# Mutational analysis of a minibinder against a Paenibacillus DUF5071 domain-containing protein

Target, DUF5071 domain-containing protein: MDAIDYIPQSKDDFNSIERLRQLRSEQIVPLIPQLLEWLQDQNWPIYNDIKSILIPQQLFLVKPLKQILHSNDSSWKYFILSDFLPCVDDEVLRQLQVELQMLAYSPLSIEDKLEEVDVCALELLKTRFE

Starting binder: QEVSEEEIRRLAEKMFERIEEALEVLEKGPPDPKQRERFFRLFFRVLEFVEENGLDEYAERLKRLLRR

The predicted pose of the binder on its target:
Amino acid sequence: MDAIDYIPQSKDDFNSIERLRQLRSEQIVPLIPQLLEWLQDQNWPIYNDIKSILIPQQLFLVKPLKQILHSNDSSWKYFILSDFLPCVDDEVLRQLQVELQMLAYSPLSIEDKLEEVDVCALELLKTRFE
Amino acid sequence: QEVSEEEIRRLAEKMFERIEEALEVLEKGPPDPKQRERFFRLFFRVLEFVEENGLDEYAERLKRLLRR
Repeated sequence: MDAIDYIPQSKDDFNSIERLRQLRSEQIVPLIPQLLEWLQDQNWPIYNDIKSILIPQQLFLVKPLKQILHSNDSSWKYFILSDFLPCVDDEVLRQLQVELQMLAYSPLSIEDKLEEVDVCALELLKTRFE
Repeated sequence: QEVSEEEIRRLAEKMFERIEEALEVLEKGPPDPKQRERFFRLFFRVLEFVEENGLDEYAERLKRLLRR
């Protein structure tokens, strides 16, 4: 399988979406890191399509999500925390507990504060964890 | 202050461009209350940031965006 044929090339690449929807989960899993890049802005036309393709991948999301949550891309972290993570199963969230606690309680960059990264992480901790 | 004046100005420019993009999408897309709420939260946080750091040119640019 050639990943280039399935990764979107623009914000409105609906042809790639159609091809992705034909894949089985095991074919999607190796593409997850690159597909998550299209969740950087909820305003992008293909955002919700990519989200719907990724949510079913469950625990295969954990490692690439950890990488995003440790990154310095504040906008990406905001959309992951505020829009994507509310839709994943509690088991996926439990595997991210350390990252969520880090974002909620540790010092943040100015950009992370502007994007409310700590507020979003705290909300998940308060509502999805006991 | 933990960041240099140059870094603060670079961030202000980055955040201004982010606000312009978000406003364009909000104006051209269908009504979306969640996107609208996010836009205004971001807008006012960035405005406060530039005002607290004495970046009057960015504060004026942001205010002009709302009047168009």

All structures and binding outcomes described here are computer predictions, not measurements.

## Round 1

K14R + R38S + L42I sharply decreases predicted affinity relative to the starting binder, which remains the template (the best design so far). In the template, binder Lys14 forms a salt bridge with target Glu111, and binder Arg38 rests against target Tyr78. The variant has no reliable pose. Serine is probably too short to replace arginine, but the mutations cannot be judged separately.

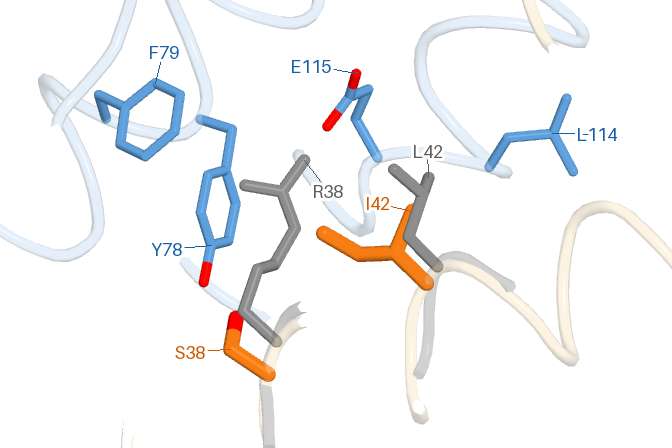
R38S and L42I overlaid on the template pose near target Tyr78, Phe79, Leu114 and Glu115, with old side chains gray, new ones orange and target residues blue. Here and below, any dashes link polar atoms that lie close in one sampled model; the description keeps to bonds found in a majority of the models.

## Round 2

M15K + R45H + F49W is predicted to be very harmful and is discarded. The model cannot place this variant with confidence. Histidine is unlikely to sustain the salt bridge from binder Arg45 to target Glu116, and tryptophan may crowd target Ile110 and Leu114, where binder Phe49 sits.

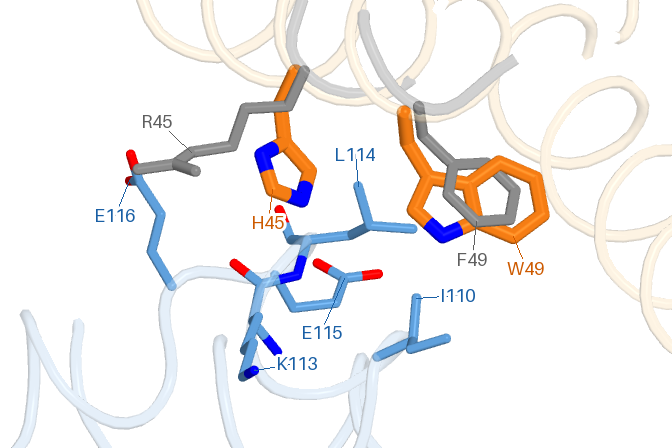
R45H and F49W overlaid on the template pose beside target Ile110, Leu114 and Glu116.

## Round 3

A22N is expected to help and enters the template. Binder residue 22, in helix 1, only grazes target Asn43 both before and after. An amide suits a polar neighbour, but the contacts do not explain the gain.

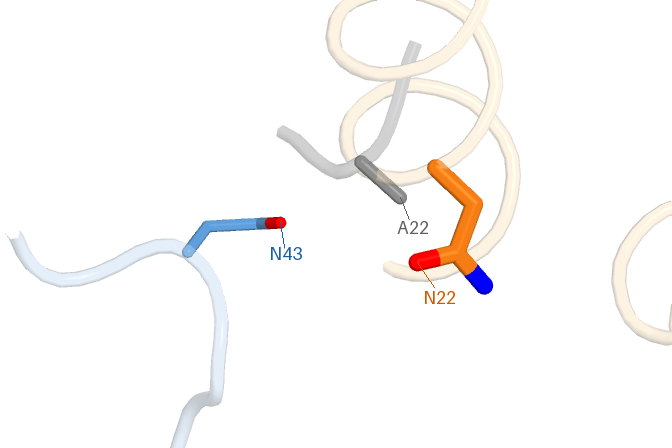
A22N beside target Asn43.

## Round 4

With E21D + R41Y + R45N, the modelled interaction gets much weaker, and the template stands. No dependable pose emerges. Binder Arg41 and Arg45, a turn apart on helix 2, both pair with target Glu116, so neutralizing them plausibly strips that carboxylate of its partners. E21D keeps a negative charge at a position close to target Asp41.

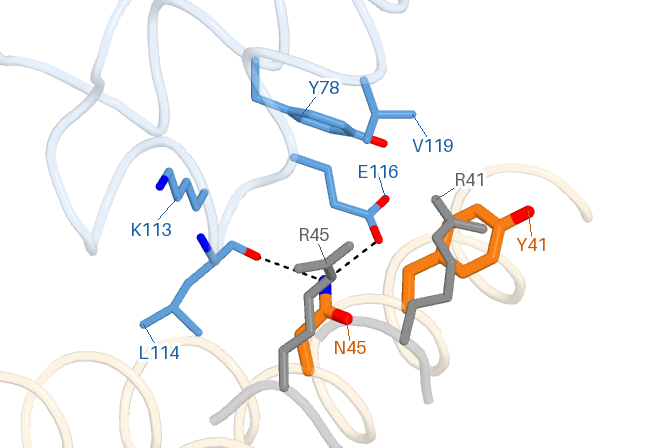
R41Y and R45N near target Tyr78, Leu114 and Glu116.

## Round 5

The L11R + E21D + V25I + R41L variant is far less likely to bind, by the model, and is dropped. Its placement is uncertain. Arginine puts a charge where binder Leu11 lies against target Ile110 and Glu111, while R41L removes a salt bridge to target Glu116. Either could account for the decline.

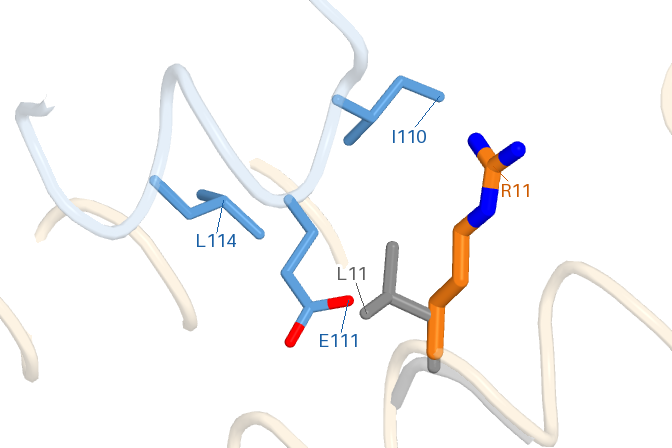
L11R overlaid on the template pose near target Ile110, Glu111 and Leu114.

## Round 6

V3Y + D32H increases predicted affinity, and both mutations are carried forward. Binder Val3, in the N-terminal loop, has no persistent contact in the template, whereas Tyr3 lies against target Ile110 and hydrogen-bonds to its backbone. Binder residue 32 stays out of steady contact, making tyrosine the likelier contributor, although it is not tested alone. Binder Arg38 also gains packing against target Phe79.

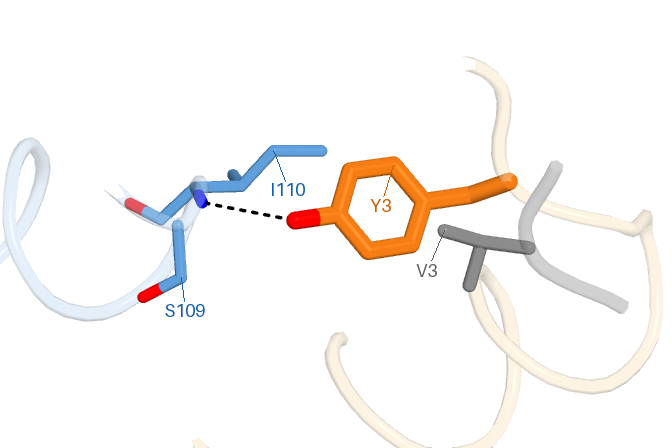
V3Y beside target Ser109 and Ile110.

## Round 7

L11F + M15I + R38F + R41E is expected to hurt severely, so the template is unchanged. The variant lacks a credible pose. Phenylalanine cannot reproduce the salt bridge that binder Arg38 now makes with target Glu115, and R41E places an acid opposite target Glu116. Attraction probably turns to repulsion, though the helix 1 mutations may also matter.

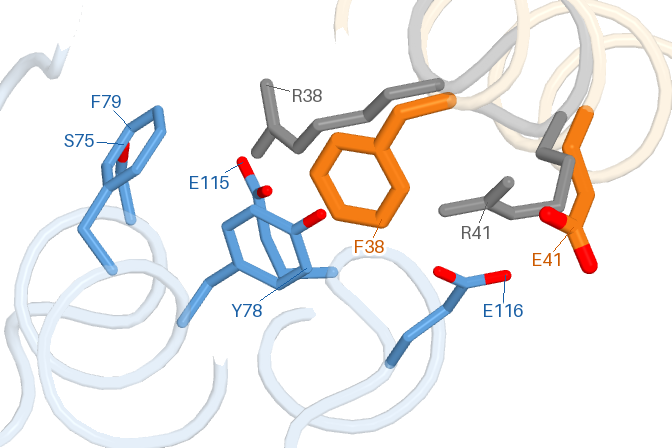
R38F and R41E overlaid on the template pose near target Tyr78, Phe79, Glu115 and Glu116.

## Round 8

For I8L + L11I + M15F + V25L, the modelled interaction gets stronger, giving a new template. Binder Met15 contacts target Leu114; Phe15 also reaches target Glu111 and Glu115, suggesting that the ring covers this surface more fully. The other mutated positions keep their partners. Binder Glu21 gains a salt bridge to target Lys11, while binder Lys14 stops packing against target Glu111 and binder Gln35 loses its hydrogen bond to target Asn43.

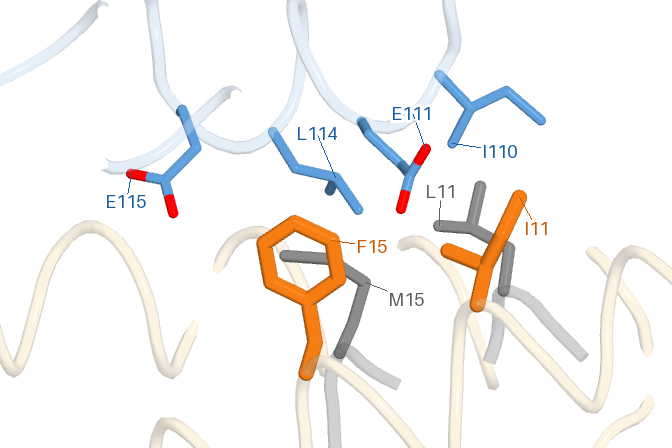
L11I and M15F against target Ile110, Glu111, Leu114 and Glu115.

## Round 9

P30K + P31A + K34A is predicted to be helpful and is adopted. The new side chains do little directly: binder Ala31 and Ala34 merely brush target Asn43 and Gln42, respectively. However, binder His32 now packs against target Gln42 and makes a backbone hydrogen bond with target Asn43. Removing the prolines may let the loop settle closer. The salt bridge from binder Glu21 to target Lys11 disappears.

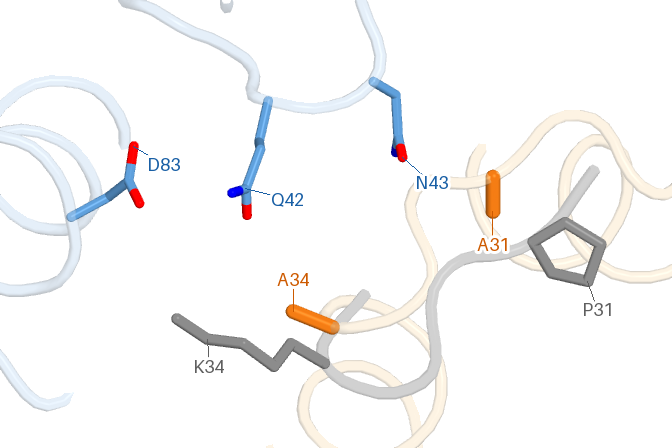
P31A and K34A near target Gln42, Asn43 and Asp83.

## Round 10

With L8Q + A34I, predicted affinity decreases, and neither mutation is kept. Binder Gln8 gives up the light contact of Leu8 with target Ile110, and binder Ile34 engages target Gln42 no more than alanine does. Such marginal differences leave the result largely unexplained.

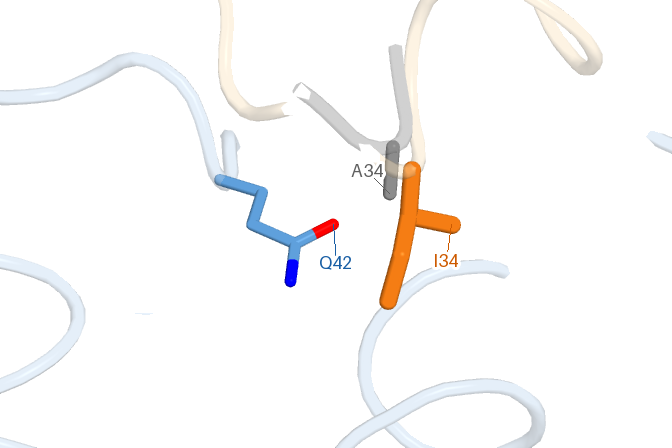
A34I beside target Gln42.

## Round 11

F15R + R18N + R38S is predicted to be strongly harmful and is rejected. Binder Arg15 forms a salt bridge with target Glu115, but those from binder Arg18 and Arg38 vanish, along with packing on target Tyr78. The pose shifts: binder Asn22 gains contacts with target Asp41 and Asn43, while binder Leu25 and His32 lose their hold on target Asn43. The relocated charge apparently cannot offset these losses.

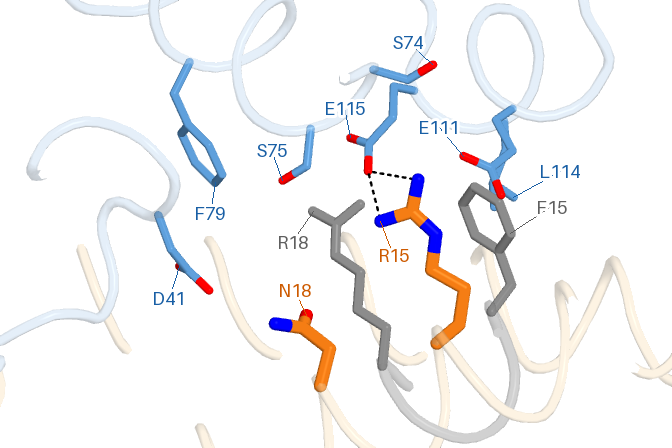
F15R and R18N near target Asp41, Glu111, Leu114 and Glu115.

## Round 12

The R18K + F39Y + A59V variant is more likely to bind, by the model, and becomes the template. Binder Lys18 preserves the salt bridge to target Glu115, while binder residues 39 and 59 make no lasting target contact. Binder Lys14 regains packing on target Glu111, and binder Leu42 takes over from Val46 against target Leu114. The benefit may be indirect and cannot be assigned to one mutation.

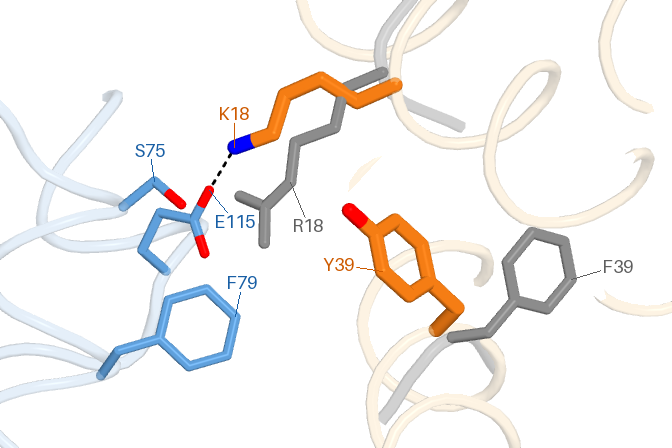
R18K and F39Y, shown with target Ser75, Phe79 and Glu115.

## Round 13

Y3F + L25V + F49R greatly weakens the modelled interaction and is set aside. No trustworthy pose is obtained. Binder Phe3 lacks the hydroxyl that presumably bonds to the target Ile110 backbone, and binder Val25 has less reach toward target Asn43. F49R brings a charge onto nonpolar target Ile110 and Leu114, probably a poor match.

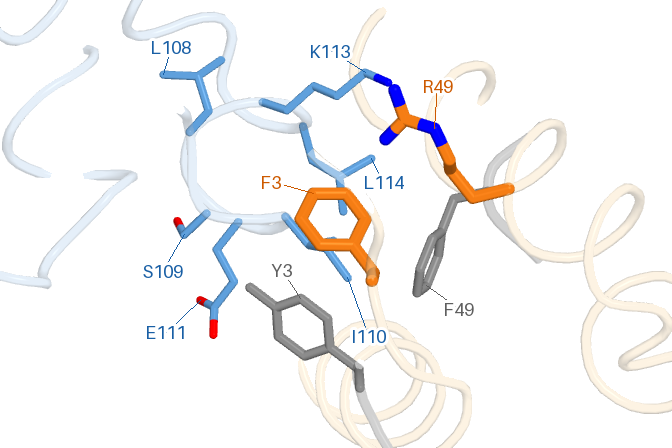
Y3F and F49R overlaid on the template pose around target Ile110 and Leu114.

## Round 14

F15M + R38Q + R41T is expected to hurt considerably, and the template holds. Binder Met15 no longer packs on target Glu115. Binder Gln38 still meets target Tyr78 but loses target Phe79 and the Glu115 salt bridge, and binder Thr41 scarcely reaches target Glu116. Hydrogen bonds from binder Tyr3 and Asn22 also lapse. Neutral polar groups seem poor substitutes for these arginines.

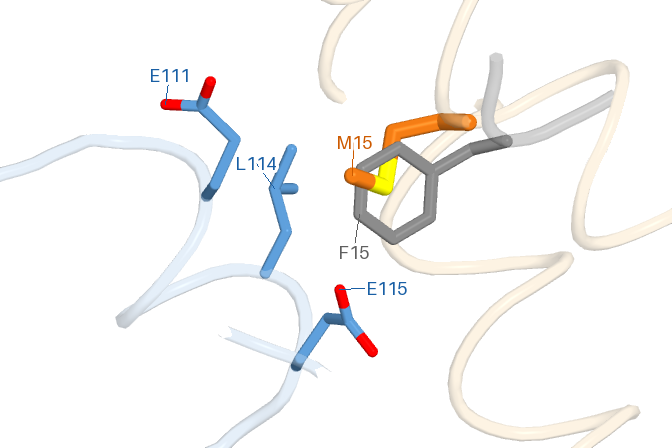
F15M near target Glu111, Leu114 and Glu115.

## Round 15

Under K18I + L25G + L42E, predicted affinity decreases steeply, so the variant is not retained. Its binding position is unresolved. Isoleucine cannot replace the salt bridge from binder Lys18 to target Glu115, and glycine removes the side chain that meets target Asn43. L42E puts a carboxylate by target Leu114 and close to acidic Glu115, which is likely unfavorable.

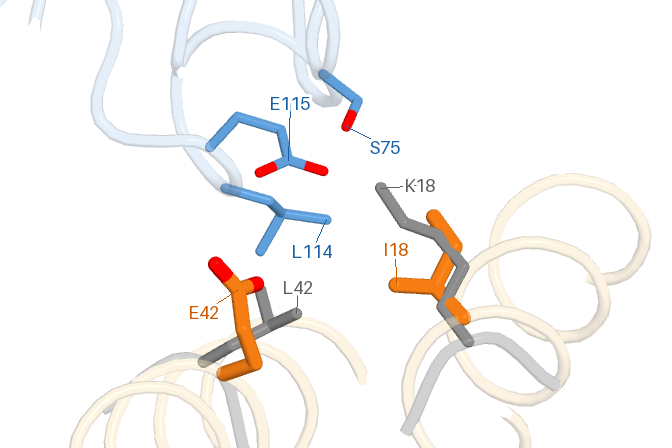
K18I and L42E overlaid on the template pose near target Ser75, Leu114 and Glu115.

## Round 16

H32L + R38L + R45F leaves the binder much less likely to bind, by the model, and is not adopted. The pose changes: binder Leu32 meets target Gln101 and Tyr105, binder Leu38 meets target Met102 and Ser106, and binder Phe45 meets target Leu108 and Ser109. The displaced arginines contact target Glu115 and Glu116 in the template, suggesting that charge helps specify the site.

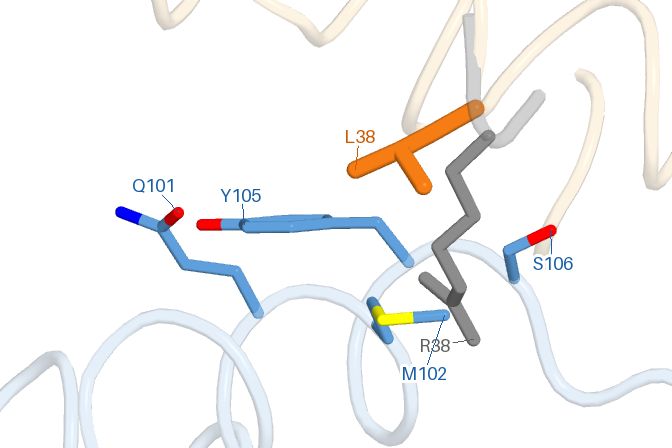
R38L near target Gln101, Met102, Tyr105 and Ser106, with the template overlaid on the new pose.

## Final design and target preferences

The best design is the round 12 variant, with a confidently modelled interface and much higher predicted affinity than the start.

Final binder: QEYSEEELRRIAEKFFEKIEENLELLEKGKAHPAQRERYFRLFFRVLEFVEENGLDEYVERLKRLLRR

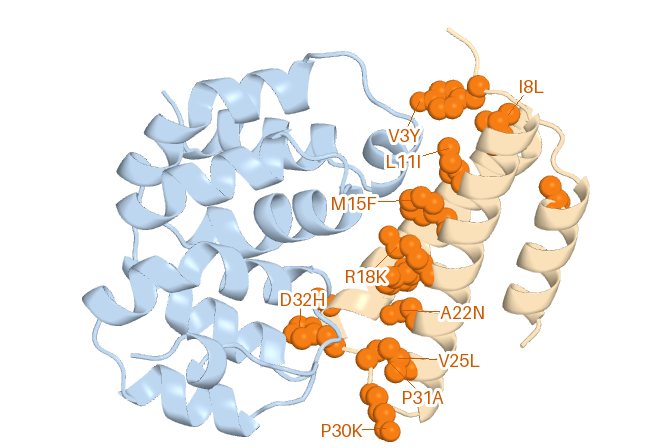
The final complex, with the target pale blue, the binder pale orange and side chains that differ from the start as orange spheres.

The predictions favor positive charge facing the target's acidic residues: binder Lys14 at Glu111, Lys18 and Arg38 at Glu115, and Arg41 and Arg45 at Glu116. Binder Arg38 also packs on target Tyr78 and Phe79, and binder Arg45 hydrogen-bonds to the target Leu114 backbone. Every variant replacing binder Arg38, Arg41 or Arg45 fares far worse in the model, although each carries other mutations.

Around target Ile110 and Leu114, the model prefers nonpolar packing from binder Ile11, Phe15, Leu42 and Phe49, with Tyr3 adding a hydrogen bond. At target Gln42 and Asn43, it favors polar binder Asn22, His32 and Gln35, packing from Leu25, and an adjoining loop without prolines at positions 30 and 31.

The predictions argue against neutralizing or reversing the charges that face the glutamates, and against placing charges at binder positions 11, 15, 42 or 49. Because only A22N is tested alone, most of these preferences are inferred from combinations.